Biochemist: The target is a bacterial YCII-related domain-containing protein: MTQYAIYFHQQWVGDHPAEWFQTRVEPSTAVVRDMEAAGVLVFAGGLEEDLADAFSADATSGTVSISDGPYTETTEYLGGITIIDVPDLETAKMWAGRIAEGCGWPQEVRVIK

The starting design is an 85-residue minibinder: SSMSPAARRRLEENANGQAFVIFRRLRRQSRKFIRKGKVEDVRESVEVVRNLVADFEAAGFGDDPKGVAARRFLAELQEFLRRNP

Co-folded model of the target and the binder:
């Protein structure tokens, strides 16, 4: 059994007509329900989109520093993450494809060692 | 599936969590429409947000933070449209 992080950045969702978002509710929630029923869902969560509530911690100077906001200014920010526990890479690819299809936006996948 | 009642409730919470991800993206886009004065796009958003509020309420999440957030945003959109007929 191996864990995989399946995630997307907020910007990958894109802009769509409001009714398009409504069409994504059932397909995406169905994938989450299927992962639960298969016993492979470890964690699923969306991150707060308002970065004003974010903060960073850095001790590379030798002292802990806590700063408001994200650590760096970037054009992309993590929007959500799904962690699954599956028997092999082929199963991870299948579930990643199901999430990408259900949501209607790209997903990136990395193995958790 | 021999799922317990508590496990079934957790299943529904995860599904509603995913629906809430979609709601938040729609909310962010709709607030951009408000800032840019795109009244017709806001009108389209109202109908979808209304449906999402109904879905959260039907799932028993009306008093949950997700349901509360959706109802508050529906009111925000309705107020904007009231002021921009």
């Amino acid at each position: 059994m191996t864990q995989y992080a399946i995630y997307f950045h907020q910007q990958w969702v894109g802009d769509h007509p409001a009714e398009w978002f409504q069409t994504r509710v059932e397909p995406s929630t169905a994938v989450v329900r299927d992962m639960e029923a298969a016993g492979v869902l470890v964690f699923a969560g969306g991150l707060e989109e308002d970065l004003a509530d974010a903060f960073s911690a850095d001790a590379t100077s030798g002292t802990v520093s806590i700063s408001d906001g994200p650590y760096t200014e970037t054009t992309e920010y993590l929007g959500g993450i799904t962690i699954i526990d599956v028997p092999d890479l082929e199963t991870a690819k299948m579930w990643a494809g199901r999430i990408a299809e259900g949501c209607g936006w790209p997903q990136e996948v990395r193995v958790i060692k | 599936s021999s799922m317990s009642p508590a496990a079934r409730r957790r299943l529904e919470e995860n599904a509603n969590g995913q629906a809430f991800v979609i709601f938040r993206r729609l909310r962010r886009q709709s607030r951009k429409f408000i800032r840019k004065g795109k009244v017709e796009d806001v009108r389209e958003s109202v109908e979808v947000v209304r449906n999402l509020v109904a879905d959260f309420e039907a799932a028993g999440f009306g008093d949950d933070p997700k349901g509360v957030a959706a109802r508050r945003f529906l009111a925000e959109l309705q107020e904007f449209l009231r002021r921009n007929p």

Where do they meet?

Structural biologist: The binder's first helix lies across nonpolar target residues, including Phe8, Phe21, Val32 and Trp105, bordered by acidic loops. Its second helix touches target Ala18 and Gln22. All structures and binding effects here are computed rather than measured.

Biochemist: What's the binding outcome of giving the binder isoleucine in place of Glu12, histidine in place of Arg25 and asparagine in place of Val48?

Structural biologist: A large predicted reduction. Originally, Glu12 and Arg25 form salt bridges with target Arg33 and Glu49, while Val48 meets target Ala18. The mutant cannot be placed reliably, so its contacts are unknown.

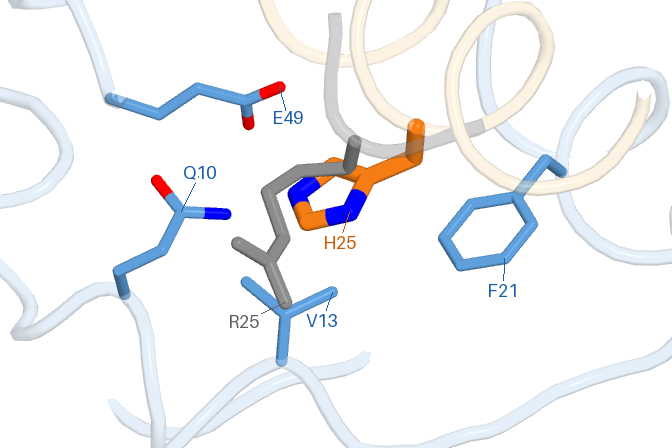
Histidine (orange) in place of Arg25 (gray), with target Gln10, Val13, Phe21 and Glu49 in blue. These views use one predicted model apiece and draw its polar contacts as dashes; the text follows the consensus of the predictions, so the two can differ.

Biochemist: What do leucine in place of Arg24 and methionine in place of Gln29 do to binding?

Structural biologist: They strengthen predicted binding, making this the parent sequence for further changes. Both give up hydrogen bonds to the target backbone, but leucine stays against target Gly46 and methionine reaches target Phe21. Nonpolar contact may compensate.

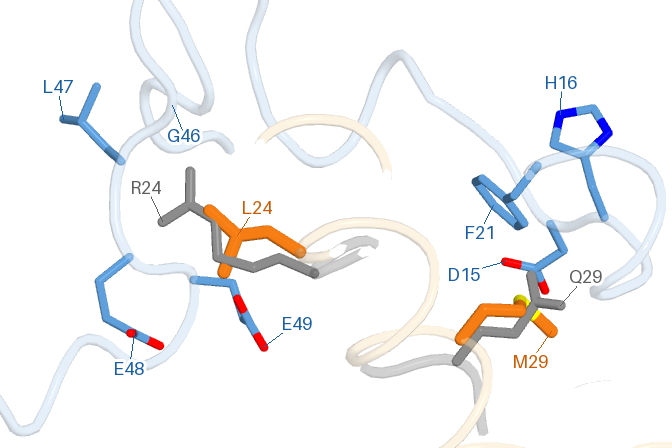
Leucine and methionine in place of Arg24 and Gln29, with target Phe21 and Gly46.

Biochemist: Is the binder worse with lysine in place of both Arg10 and Arg27, and valine in place of Ile22?

Structural biologist: No, it is predicted to bind about the same, and the parent stays. Salt bridges to target Glu36 and Glu49 disappear, and valine falls short of target Trp105, apparently at little cost.

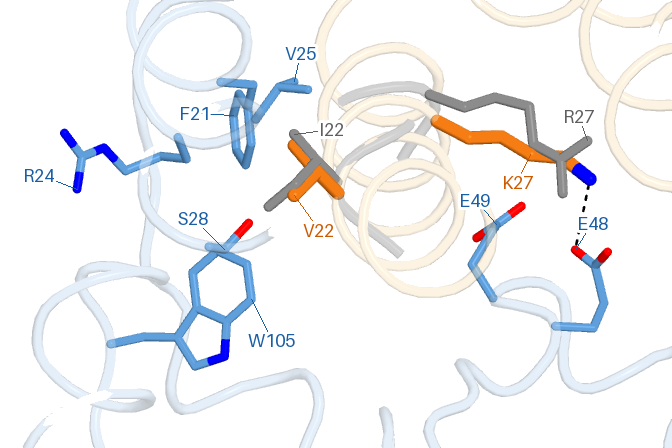
Valine and lysine in place of Ile22 and Arg27, with target Glu49 and Trp105.

Biochemist: Would a mutant with methionine in place of Gln18 and glutamine in place of Met29 outcompete the parent?

Structural biologist: No, it is expected to lose. Met18 reaches target Cys103 but forfeits the hydrogen bond to target Ser28. Gln29 trades contact with target Phe21 for a bond to target His16's backbone. Either change could be responsible.

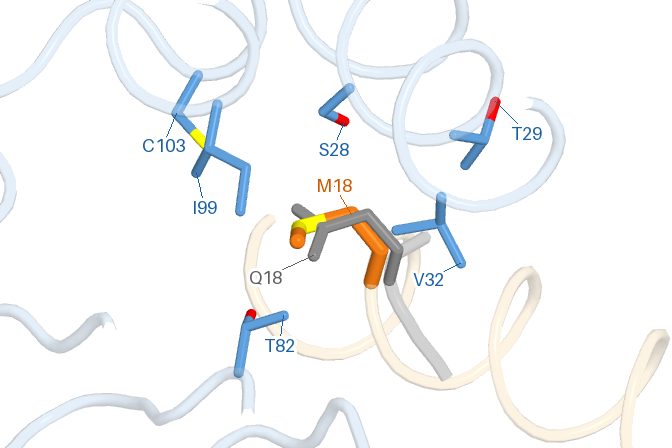
Methionine in place of Gln18, with target Ser28 and Cys103.

Biochemist: Should binding hold, rise or fall with tyrosine in place of Leu11, glycine in place of Arg25 and glutamine in place of Met29?

Structural biologist: It is predicted to rise, and all three carry forward. Tyr11 lies against target Arg33 and Glu36, as leucine does. Gln29 bonds to target His16's backbone, this time retaining target Phe21. Glycine sheds most of arginine's interactions, so the contacts only partly explain the gain.

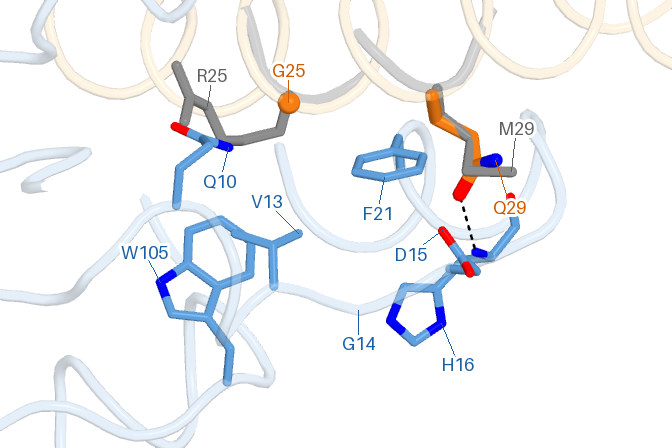
Glycine and glutamine in place of Arg25 and Met29, with target His16 and Phe21.

Biochemist: Will the target be bound less tightly with lysine in place of Arg10, aspartate in place of Gln18 and valine in place of Ile22?

Structural biologist: Yes, less tightly, by prediction. The lysine and valine again lose interactions, but both appear in the earlier neutral mutant, which casts suspicion on aspartate. It keeps the bond to target Ser28, yet puts a charge beside nonpolar target Val32.

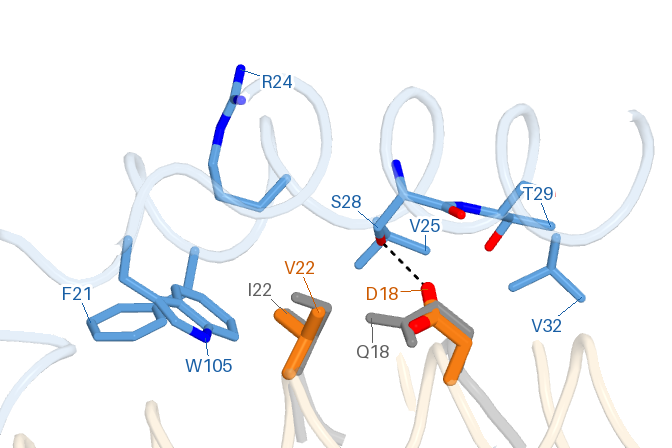
Aspartate and valine in place of Gln18 and Ile22, with target Ser28, Val32 and Trp105.

Biochemist: What's the outcome of arginine in place of Gln18, phenylalanine in place of Leu26 and lysine in place of Arg27?

Structural biologist: A large reduction in predicted binding. Arg18 loses the bond to target Ser28, and Lys27 the salt bridge to target Glu49. Phe26 keeps leucine's partners, target Ala18 and Phe21, but may be too bulky there.

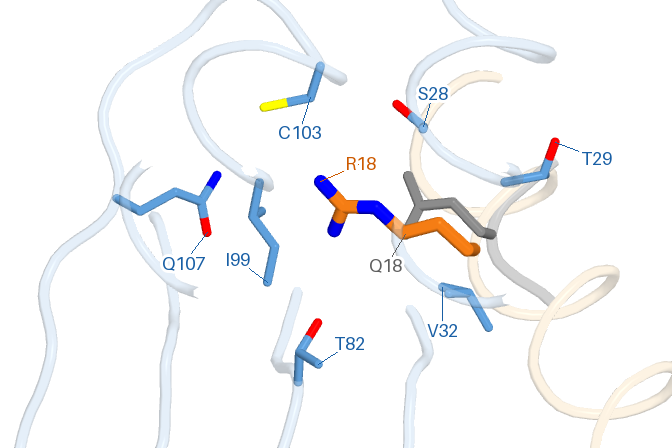
Arginine in place of Gln18, with target Ser28, Thr29 and Val32.

Biochemist: What do isoleucine in place of Ala15 and serine in place of Phe33 do?

Structural biologist: They strengthen modelled binding, and both join the parent sequence. Isoleucine keeps alanine's contact with target Arg33 and adds target Val32, plausibly burying more nonpolar surface. Binder position 33 goes from grazing the target to having no lasting contact. Neither change is assessed alone.

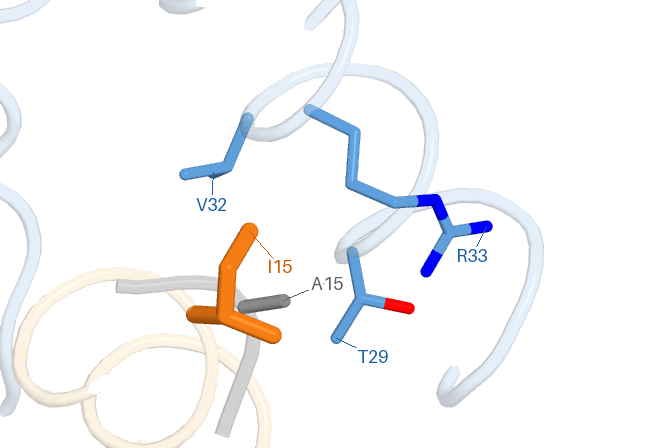
Isoleucine in place of Ala15, with target Val32 and Arg33.

Biochemist: Is the binder worse with leucine in place of Asn14, phenylalanine in place of Leu26 and methionine in place of Gln29?

Structural biologist: Yes, predicted binding is far worse. Asn14 touches target Leu41 and Phe43 and bonds to target Ala44's backbone; leucine loses all of this. Met29 cannot keep the bond to target His16, while Phe26 retains its neighbours. The lost amides may be important anchors.

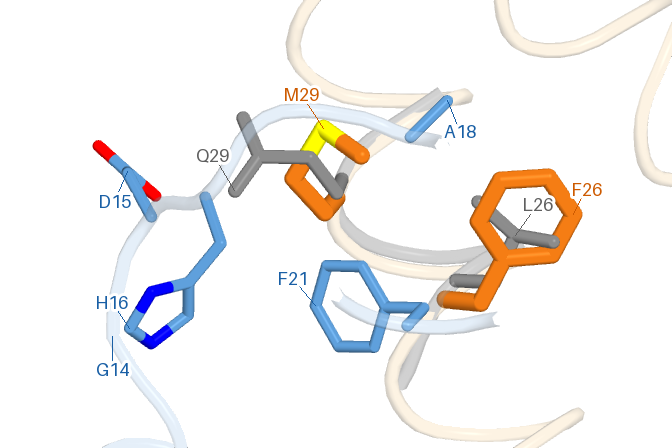
Phenylalanine and methionine in place of Leu26 and Gln29, with target His16, Ala18 and Phe21.

Biochemist: Would a mutant with tryptophan in place of Leu26 and asparagine in place of Arg28 outcompete the parent?

Structural biologist: No, it is expected to lose heavily. Trp26 still meets target Ala18 and Phe21, while position 28 switches from target Gln10 to Glu49. Binder Asn51 loses its bond to target Gln22, perhaps because the large ring displaces the second helix.

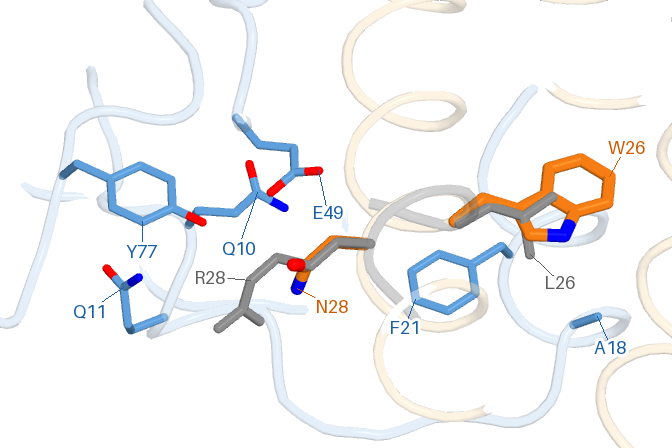
Tryptophan and asparagine in place of Leu26 and Arg28, with target Gln10, Phe21 and Glu49.

Biochemist: Is binding kept, gained or lost with glutamate in place of Asn14 and aspartate in place of both Ile15 and Ile22?

Structural biologist: A large loss is predicted, and no dependable bound arrangement emerges. In the parent, these positions cover target Phe43, Val32 and Phe21, greasy surfaces that probably cannot repay the cost of stripping water from carboxylates.

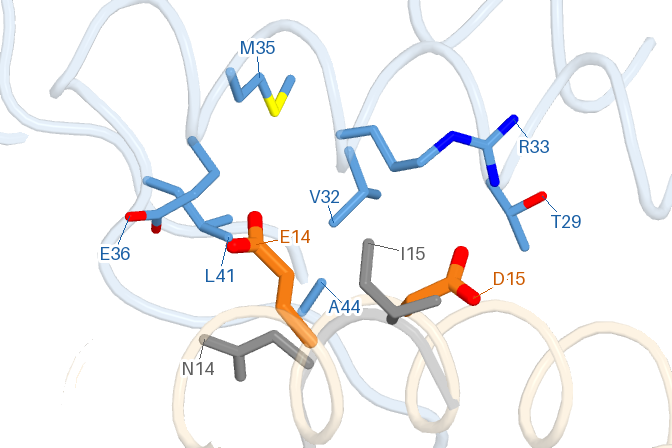
Glutamate and aspartate in place of Asn14 and Ile15, laid onto the parent's pose, with target Val32, Glu36 and Ala44.

Biochemist: Will the target be held less tightly with isoleucine in place of Gln29 and tyrosine in place of Ser45?

Structural biologist: Yes, computed binding is weaker. Isoleucine drops the bond to target His16's backbone. On the second helix, where serine hardly reaches the target, Tyr45 makes its own bond to that backbone and touches target Pro17, apparently without offsetting the loss.

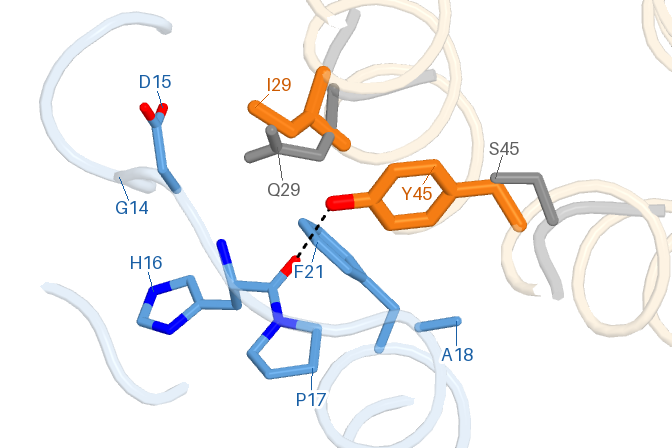
Isoleucine and tyrosine in place of Gln29 and Ser45, with target His16 and Pro17.

Biochemist: What's the outcome of arginine in place of both Val21 and Leu24?

Structural biologist: A large drop in predicted binding. Both arginines form hydrogen bonds, but Arg21 loses valine's contact with target Trp105 and brings charge beside target Phe8. Burying that charge may cost more than the bonds return.

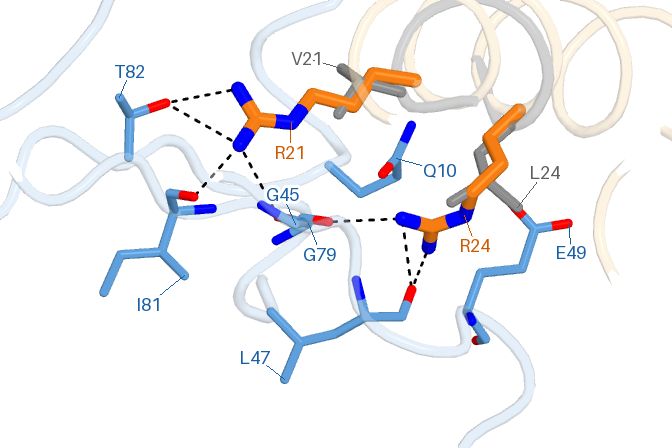
Arginine in place of Val21 and Leu24, with target Gly45, Leu47 and Thr82.

Biochemist: What do phenylalanine in place of Tyr11, alanine in place of Gln18 and lysine in place of Arg27 do?

Structural biologist: They weaken predicted binding. Phe11 keeps tyrosine's contacts, and Lys27 still pairs with target Glu48 and Glu49. Alanine cannot bond to target Ser28, making it the likeliest cause.

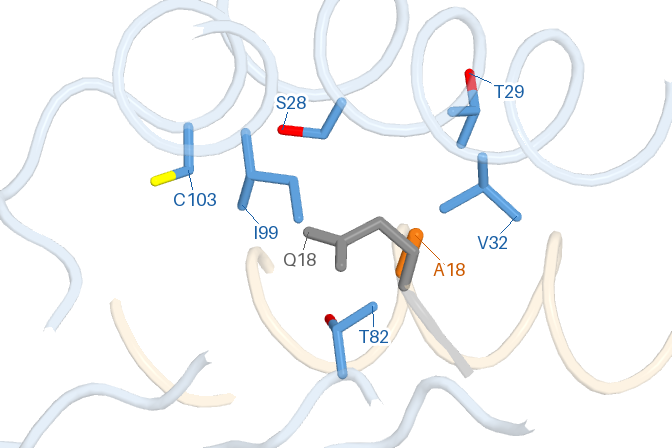
Alanine in place of Gln18, with target Ser28, Thr29 and Val32.

Biochemist: Is the binder worse with alanine in place of Ile22, phenylalanine in place of Leu24 and isoleucine in place of Val48?

Structural biologist: Yes, far worse in the predictions. Alanine nearly abandons the patch around target Phe21, Val25 and Trp105, and Phe24 loses target Gly46 and Leu47. Ile48 keeps valine's partners, so poorer first-helix packing is the probable reason.

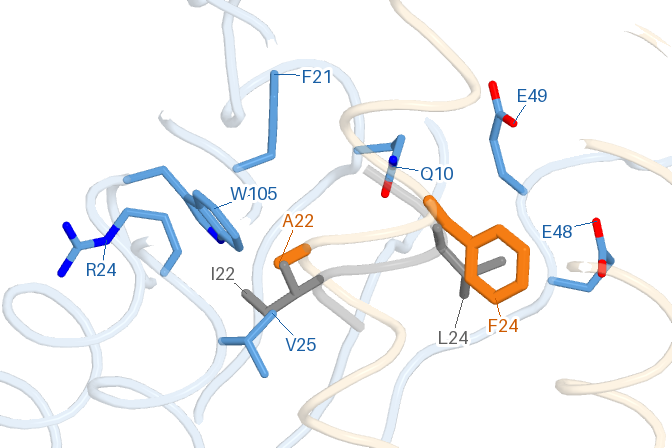
Alanine and phenylalanine in place of Ile22 and Leu24, with target Phe21, Glu49 and Trp105.

Biochemist: Would a mutant with methionine in place of Gln18 and alanine in place of Gly25 outcompete the parent?

Structural biologist: Plausibly not; they are predicted to be evenly matched, so the parent stays. Methionine loses the bond to target Ser28 but preserves the packing there. Alanine settles against target Val13 and Phe21, which may compensate.

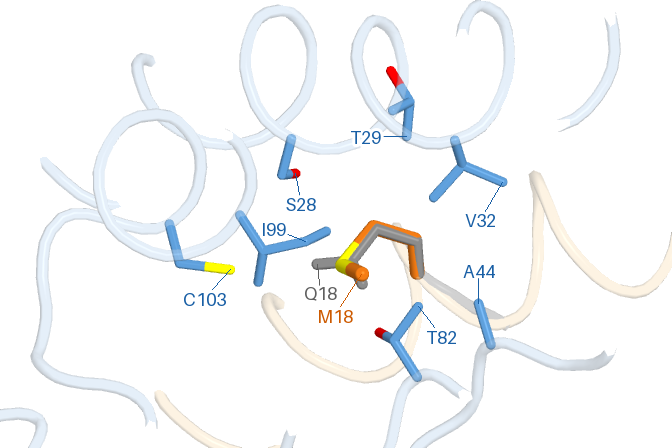
Methionine in place of Gln18, with target Ser28, Thr29 and Val32.

Biochemist: Which design is best overall?

Structural biologist: The current parent sequence: SSMSPAARRRYEENINGQAFVIFLGLRRQSRKSIRKGKVEDVRESVEVVRNLVADFEAAGFGDDPKGVAARRFLAELQEFLRRNP

It differs from the start by carrying Tyr11, Ile15, Leu24, Gly25 and Ser33. It is predicted to bind far better, with a confidently modelled interface.

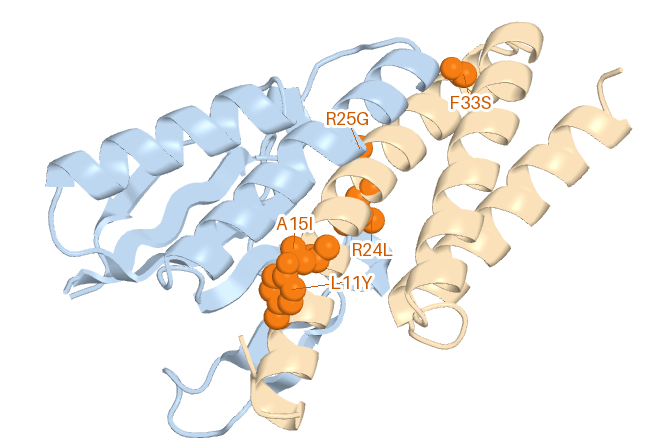
The final complex, with the target pale blue, the binder pale orange and side chains that differ from the start as orange spheres.

Biochemist: What does this target want from a binder?

Structural biologist: The changes come in groups, so individual preferences are inferences. The predictions favor a first helix with medium-sized nonpolar side chains: Ile15 against target Val32, Val21 and Ile22 around target Trp105, Leu24 over target Gly46, and Leu26 beside target Phe21. A small residue suffices at binder position 25.

They also favor neutral amides at binder Asn14, Gln18, Gln29 and Asn51, bonding to target Ala44, Ser28, His16 and Gln22 respectively, although methionine at 18 or 29 is sometimes tolerated. At the rim, binder Arg27, Arg31 and Lys32 complement the acidic loops.

The choices to avoid in the binder appear to be charge at 14, 15, 18, 21 or 22, aromatic bulk at 24 or 26, and trimming 18 or 22 to alanine.